# A nanobody against a methyltransferase DNA-binding domain

The target is a protein from a SAR202 cluster bacterium, annotated as containing the DNA-binding domain of a methylated-DNA-[protein]-cysteine S-methyltransferase. The site combines an early stretch of the chain with helices and loops near its C-terminus, offering both hydrophobic and acidic side chains.

Target sequence: MINCANKLPNTFEKIYAVVSSIPLGLVMTYSQVALYSGVTNPRLVGNALFKLNENNRNIPWQRVVNSRGRISDRSQEQMKNQKNLLESEGVCFDENDRIDLDIYGV

Starting nanobody: QVQLQESGGGLVQAGGSLRLSCVASGRISDNDLMVWFRQAPGKERKFVAAIKSDRTDYAESVKGRFTISRDNAKNTVHLQMNSLKPEDTAVYYCHSADFFTGKDYWGKGTQVTVSS

Folding the sequences together gives this model.
Amino acid sequence: MINCANKLPNTFEKIYAVVSSIPLGLVMTYSQVALYSGVTNPRLVGNALFKLNENNRNIPWQRVVNSRGRISDRSQEQMKNQKNLLESEGVCFDENDRIDLDIYGV
Amino acid sequence: QVQLQESGGGLVQAGGSLRLSCVASGRISDNDLMVWFRQAPGKERKFVAAIKSDRTDYAESVKGRFTISRDNAKNTVHLQMNSLKPEDTAVYYCHSADFFTGKDYWGKGTQVTVSS
Repeated sequence: MINCANKLPNTFEKIYAVVSSIPLGLVMTYSQVALYSGVTNPRLVGNALFKLNENNRNIPWQRVVNSRGRISDRSQEQMKNQKNLLESEGVCFDENDRIDLDIYGV
Repeated sequence: QVQLQESGGGLVQAGGSLRLSCVASGRISDNDLMVWFRQAPGKERKFVAAIKSDRTDYAESVKGRFTISRDNAKNTVHLQMNSLKPEDTAVYYCHSADFFTGKDYWGKGTQVTVSS
């Protein structure tokens, strides 16, 4: 409860630690991040990742995708940026913009 | 700590074939993701092919011409490149990602040059 010396909730720090552990070339789903973080609501994962610009943290947020192996809906610019980052890391998208989670998932 | 060493590159005429090898000095498992990338001069590094366990994936530009395979007994991943084109000219890199250690590794690359 009292994290008054910290700028972020303990829950976000747990999420950031899990996301930071995803090696280059692999991805996790939001539900997987929630599971490993001890967080019951995957929407908290999305919230924590959305807050990264405000937190000034260099976390590999691009390595988190939805359970269908797709980049989550957001602005076209943000989706293109995430896709470009993942492709540069060797994560391949099929013709339906899906990532094969059996290959690239943890 | 895994070290990756590529070999098998060289100069070949269009329509020819090459077989690249990536030997790992440390133990790798079937569940490790192994990827071939390539980088042409002045271009960004691009995905070529991936293998994890029995599953493979290929860039559209190489489907039907390139085959990735794994020889677990030798800790080696291969890239068989057939029907080579000048646009395949690049440095080819092997990459490994291991979820259990949270680490990834790059080889030093091997040059492939396809002349017309």

Numbering is sequential along each chain, with no antibody scheme applied. All structures, and the effect of every change, come from computational prediction, not measurement. Each design modifies the best one so far, the incumbent, and is compared with it.

## First contacts in the three CDRs

The first change is D104M in CDR3, where the binder's aspartate only grazes target Leu24. The modelled interaction gets much weaker, and no reliable pose emerges. So slight a contact does not explain this; the aspartate may support the loop's shape.

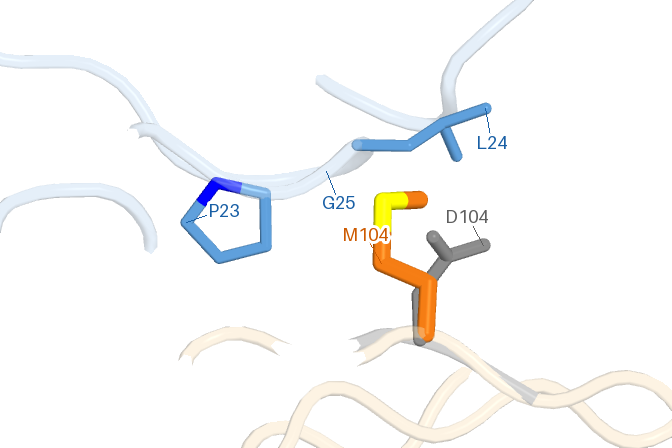
D104M overlaid on the earlier pose near target Pro23, Leu24 and Gly25, with the old side chain gray, the new one orange and target residues blue. These views use one predicted model apiece and draw its polar contacts as dashes; the text goes by what most predictions agree on, which may be fewer bonds.

K52V and D57F come together in CDR2. Binder Lys52 lies against target Ile103 and hydrogen-bonds to the Gly105 backbone, while binder Asp57 hydrogen-bonds to target Tyr104. The pair is predicted to weaken binding greatly, leaving the placement uncertain. Neither new side chain can make those bonds, though either could be responsible.

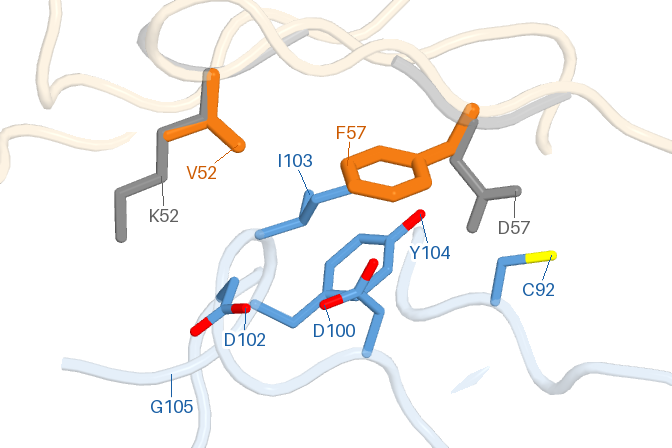
K52V and D57F overlaid on the earlier pose, near target Asp100, Ile103, Tyr104 and Gly105.

The next design combines L33F, at a CDR1 leucine resting on target Gly25, Leu26 and Tyr104, with K52E, at the lysine beside target Ile103 and Gly105. The predicted effect is strongly negative, again without a dependable pose. The ring may crowd its neighbours, or the glutamate may be repelled by this acidic region.

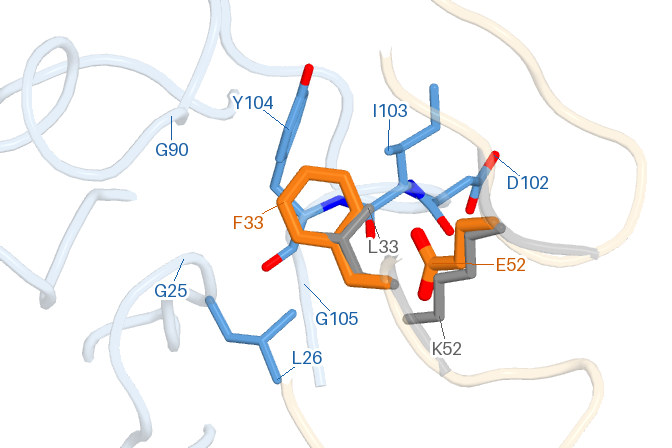
L33F and K52E overlaid on the earlier pose, near target Gly25, Leu26, Ile103 and Tyr104.

## The target's aspartates and the Met28 surface

R55K alters a binder arginine that forms salt bridges with target Asp100 and Asp102 and leans on Ile103. With it comes F99W, at a CDR3 phenylalanine touching target Met28 and Val106. The modelled interaction gets stronger, and this becomes the incumbent. Lys55 holds on to target Asp102 and Ile103, while Trp99 extends the old contacts to target Ser21, Ile22 and Tyr36. The broader ring plausibly buries more surface, although the changes are not tested separately.

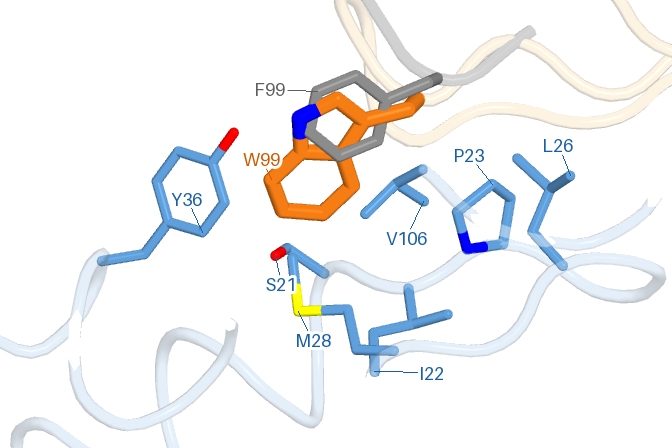
F99W beside target Ser21, Ile22, Met28, Tyr36 and Val106.

D57K replaces the binder's hydrogen-bond partner for target Tyr104, and G102A adds a methyl where CDR3 skims target Ser21 and Pro23. The predicted effect is positive, so both are carried forward. Lys57 lies along target Ile103 and forms a salt bridge with Asp100. Binder Ala102 settles against target Ser21, while binder Ala97 loses contact with target Pro23. Better charge matching is a likely reason, but the alanine may contribute.

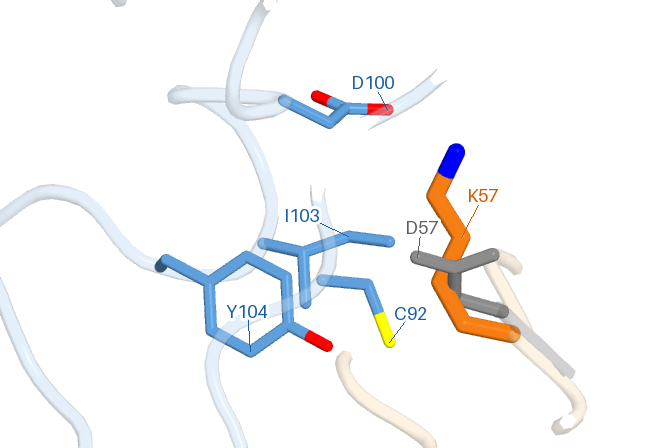
D57K beside target Cys92, Asp100, Ile103 and Tyr104.

K57D and W99F then restore two original residues, replacing the lysine at target Asp100 and Ile103 and the tryptophan spanning target Ser21 to Val106. The modelled interaction gets weaker. Asp57 returns to target Tyr104, and binder Leu33 regains a contact with target Gly25, but the salt bridge is gone and Phe99 misses target Ser21 and Ile22. Either loss could account for the decline.

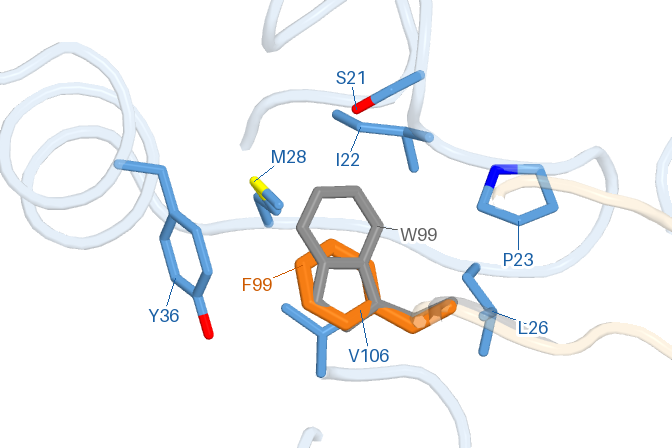
W99F beside target Ser21, Ile22, Met28, Tyr36 and Val106.

## CDR2 along the target's C-terminus

K52R comes alone, at the binder lysine that touches target Ile103 and bonds to the Gly105 backbone. It is predicted to strengthen binding and joins the incumbent. Arg52 keeps both contacts and adds a hydrogen bond to the target's Ile103 backbone, while binder Leu33 picks up target Gly25. The guanidinium group, with its several donors, seems well suited to bridging backbone carbonyls.

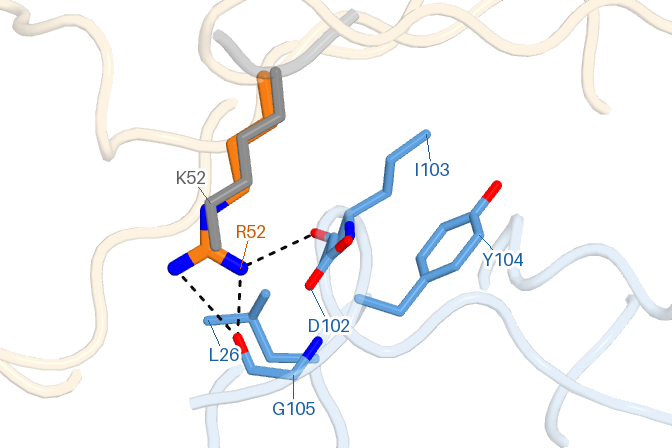
K52R beside target Asp102, Ile103, Tyr104 and Gly105.

S53N changes a binder serine with no persistent target contact, and K57L replaces the lysine paired with target Asp100. The predicted effect is negative. Asn53 also stays clear of the target, while Leu57 meets target Cys92, Ile103 and Tyr104. Binder Leu33 slips off target Gly25, and Lys55 packs less against target Asp102. Hydrophobic contact apparently fails to replace the charge, though the asparagine may play a part.

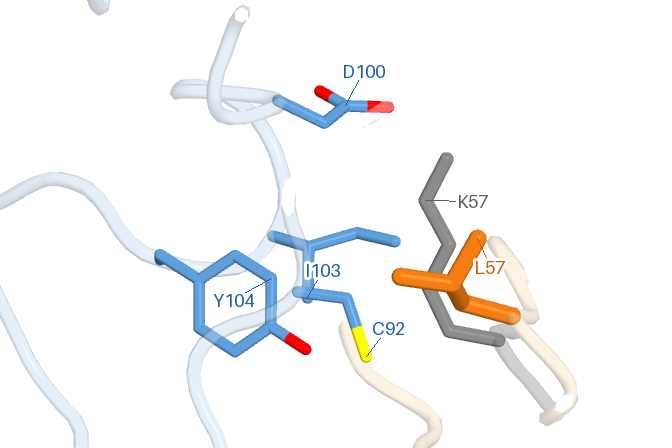
K57L beside target Cys92, Asp100, Ile103 and Tyr104.

R52Y puts an aromatic ring where the binder's arginine bonds to the backbone of target Ile103 and Gly105. The modelled interaction gets far weaker, with no trustworthy pose. Tyrosine probably cannot reproduce the reach and charge of a flexible, basic donor.

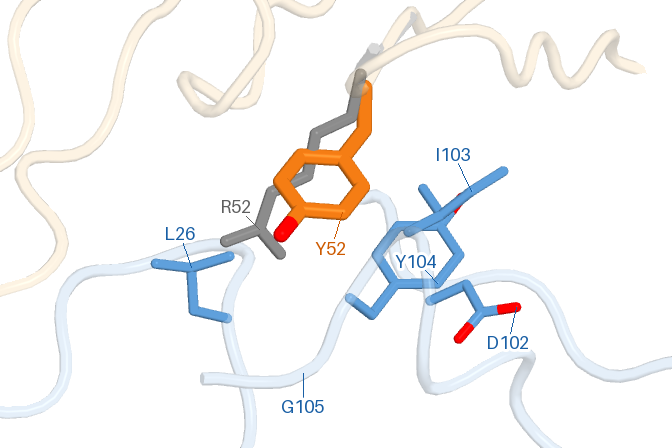
R52Y overlaid on the earlier pose, near target Ile103, Tyr104 and Gly105.

## CDR1 and the surrounding positions

L33A shortens the binder leucine on target Gly25, Leu26 and Tyr104, while K55Q neutralizes a lysine that, in the incumbent, pairs with target Asp100 and Asp102. Together they are predicted to weaken binding sharply, and the model cannot settle on a pose. Lost packing, lost charge or both could be the cause.

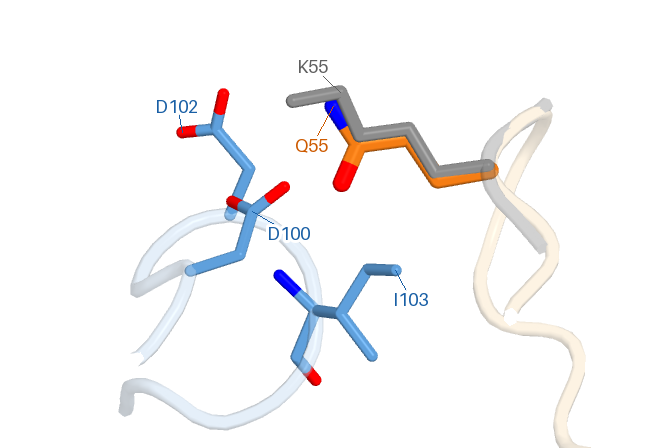
K55Q overlaid on the earlier pose, near target Asp100, Asp102 and Ile103.

L33Y enlarges that same leucine, and D104L replaces the binder aspartate at the edge of target Pro23 and Leu24. The predicted effect is strongly negative, with no reliable placement. Tyrosine may be too bulky, but replacing Asp104 has already proved costly by itself.

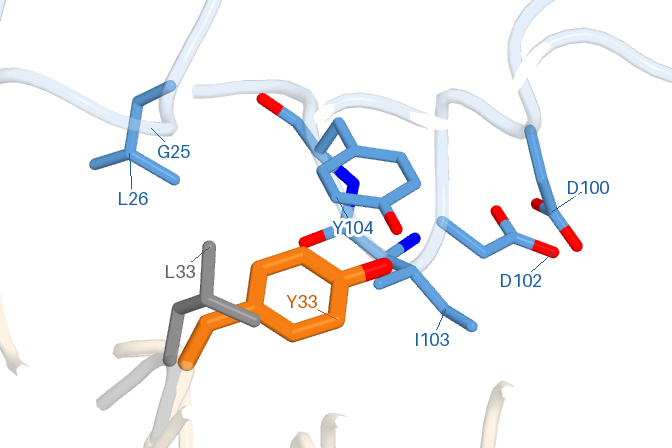
L33Y overlaid on the earlier pose, near target Gly25, Leu26 and Tyr104.

L33K brings a charge to the leucine's patch, and A50G trims a binder alanine that brushes target Tyr104. The modelled interaction gets much weaker. Lys33 still touches target Gly25, Leu26 and Tyr104, but Gly50 makes no lasting contact and binder Lys57 loses target Asp100. The same neighbours need not mean the same chemistry: burying a charge here is probably costly, and the glycine may loosen CDR2.

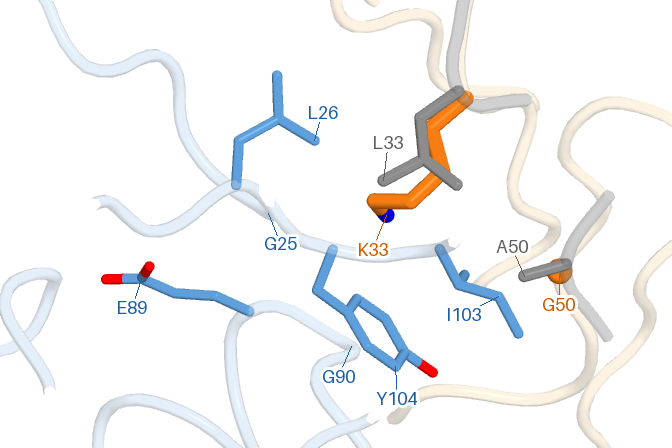
L33K and A50G beside target Gly25, Leu26, Ile103 and Tyr104.

K57H tests, on its own, the binder lysine that engages target Asp100 and Ile103. It is predicted to weaken binding. His57 touches only target Cys92, suggesting that a shorter, mostly neutral side chain serves this acidic patch less well.

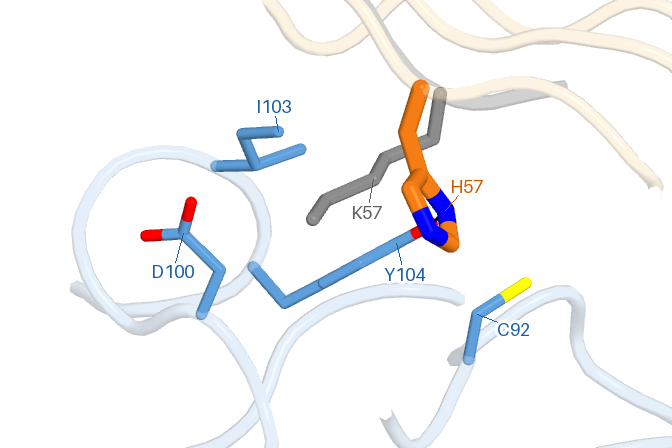
K57H beside target Cys92, Asp100, Ile103 and Tyr104.

L33G removes the binder side chain resting on target Gly25, Leu26 and Tyr104. The predicted effect is large and negative, and the pose becomes uncertain. This isolates the leucine's importance, probably as a filler between the two stretches of target chain.

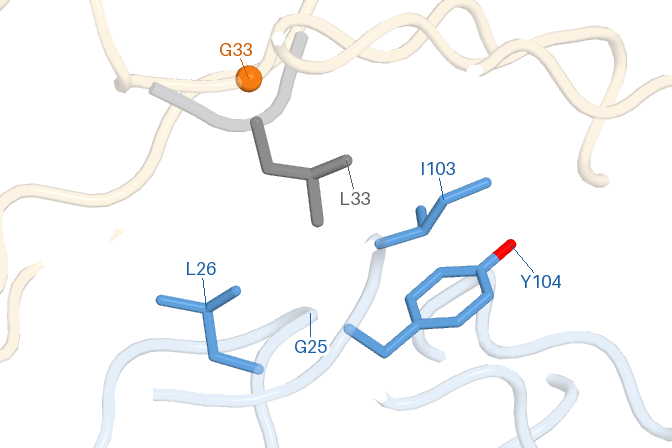
L33G overlaid on the earlier pose, near target Gly25, Leu26 and Tyr104.

## The CDR3 rim

A102W enlarges the binder alanine on target Ser21, and K103R changes a lysine that only skirts target Pro23. The modelled interaction is essentially unchanged, so the incumbent stays. Trp102 reaches target Ser21, Met28 and Tyr36, while Arg103 remains peripheral. However, binder Trp99 loses target Ser21 and Lys57 loses target Asp100, so gains and losses may cancel.

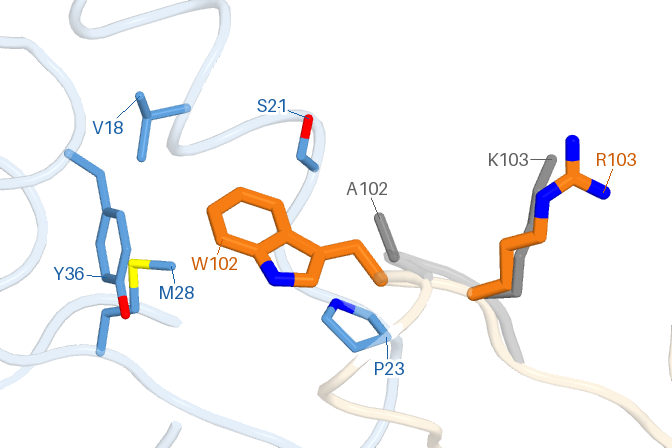
A102W and K103R beside target Ser21, Pro23, Met28 and Tyr36.

D104Q offers a polar, uncharged replacement for the binder aspartate near target Pro23 and Leu24. It is predicted to weaken binding greatly. Gln104 sits against target Pro23 and binder His95 gains a hydrogen bond to the target's Leu24 backbone, while binder Leu33 loses target Tyr104. These shifts hardly explain so large a drop, which again suggests a structural role for the aspartate.

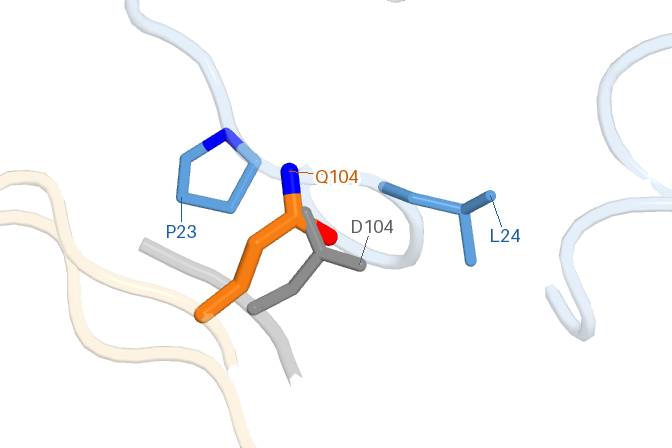
D104Q beside target Pro23 and Leu24.

T56Y changes a CDR2 threonine that grazes target Ile103, and A102Q replaces the binder alanine on target Ser21. The predicted effect is about neutral, and neither is kept. Tyr56 remains marginal and Gln102 still touches target Ser21, though binder Lys57 loses its salt bridge. Both positions probably have room to spare.

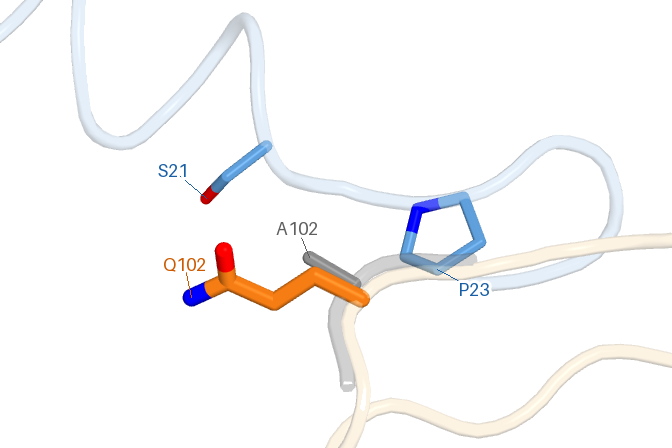
A102Q beside target Ser21 and Pro23.

## The interface as a whole

The best design carries K52R, R55K, D57K, F99W and G102A. Its pose is confidently modelled, and its predicted binding is much stronger than the starting nanobody's.

Final nanobody: QVQLQESGGGLVQAGGSLRLSCVASGRISDNDLMVWFRQAPGKERKFVAAIRSDKTKYAESVKGRFTISRDNAKNTVHLQMNSLKPEDTAVYYCHSADWFTAKDYWGKGTQVTVSS

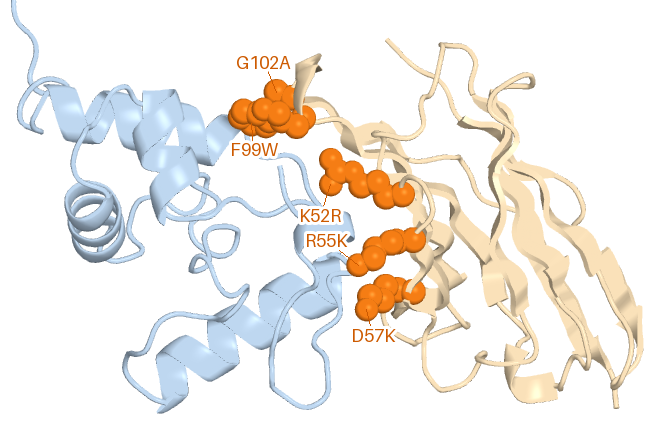
The final complex, with the target pale blue, the binder pale orange and side chains that differ from the start as orange spheres.

The predictions favor a basic CDR2: Arg52 for the backbone of target Ile103 and Gly105, and lysines at binder positions 55 and 57 facing target Asp100 and Asp102. The Lys57 salt bridge alone may not be decisive, since some designs lose it without a net penalty.

They also favor a medium, hydrophobic Leu33 on target Gly25, Leu26 and Tyr104, and a broad aromatic Trp99, which covers the target's Met28 surface and hydrogen-bonds to its Tyr36 in the final model. Binder Phe37 and Phe47 near target Gly90, and His95, Ala97 and Trp106 near target Leu24 and Leu26, complete the interface but remain untested.

Binder positions 56, 102 and 103 appear tolerant. The predictions argue against resizing or charging Leu33, removing positive charge from CDR2, and replacing binder Asp104, however little it touches the target.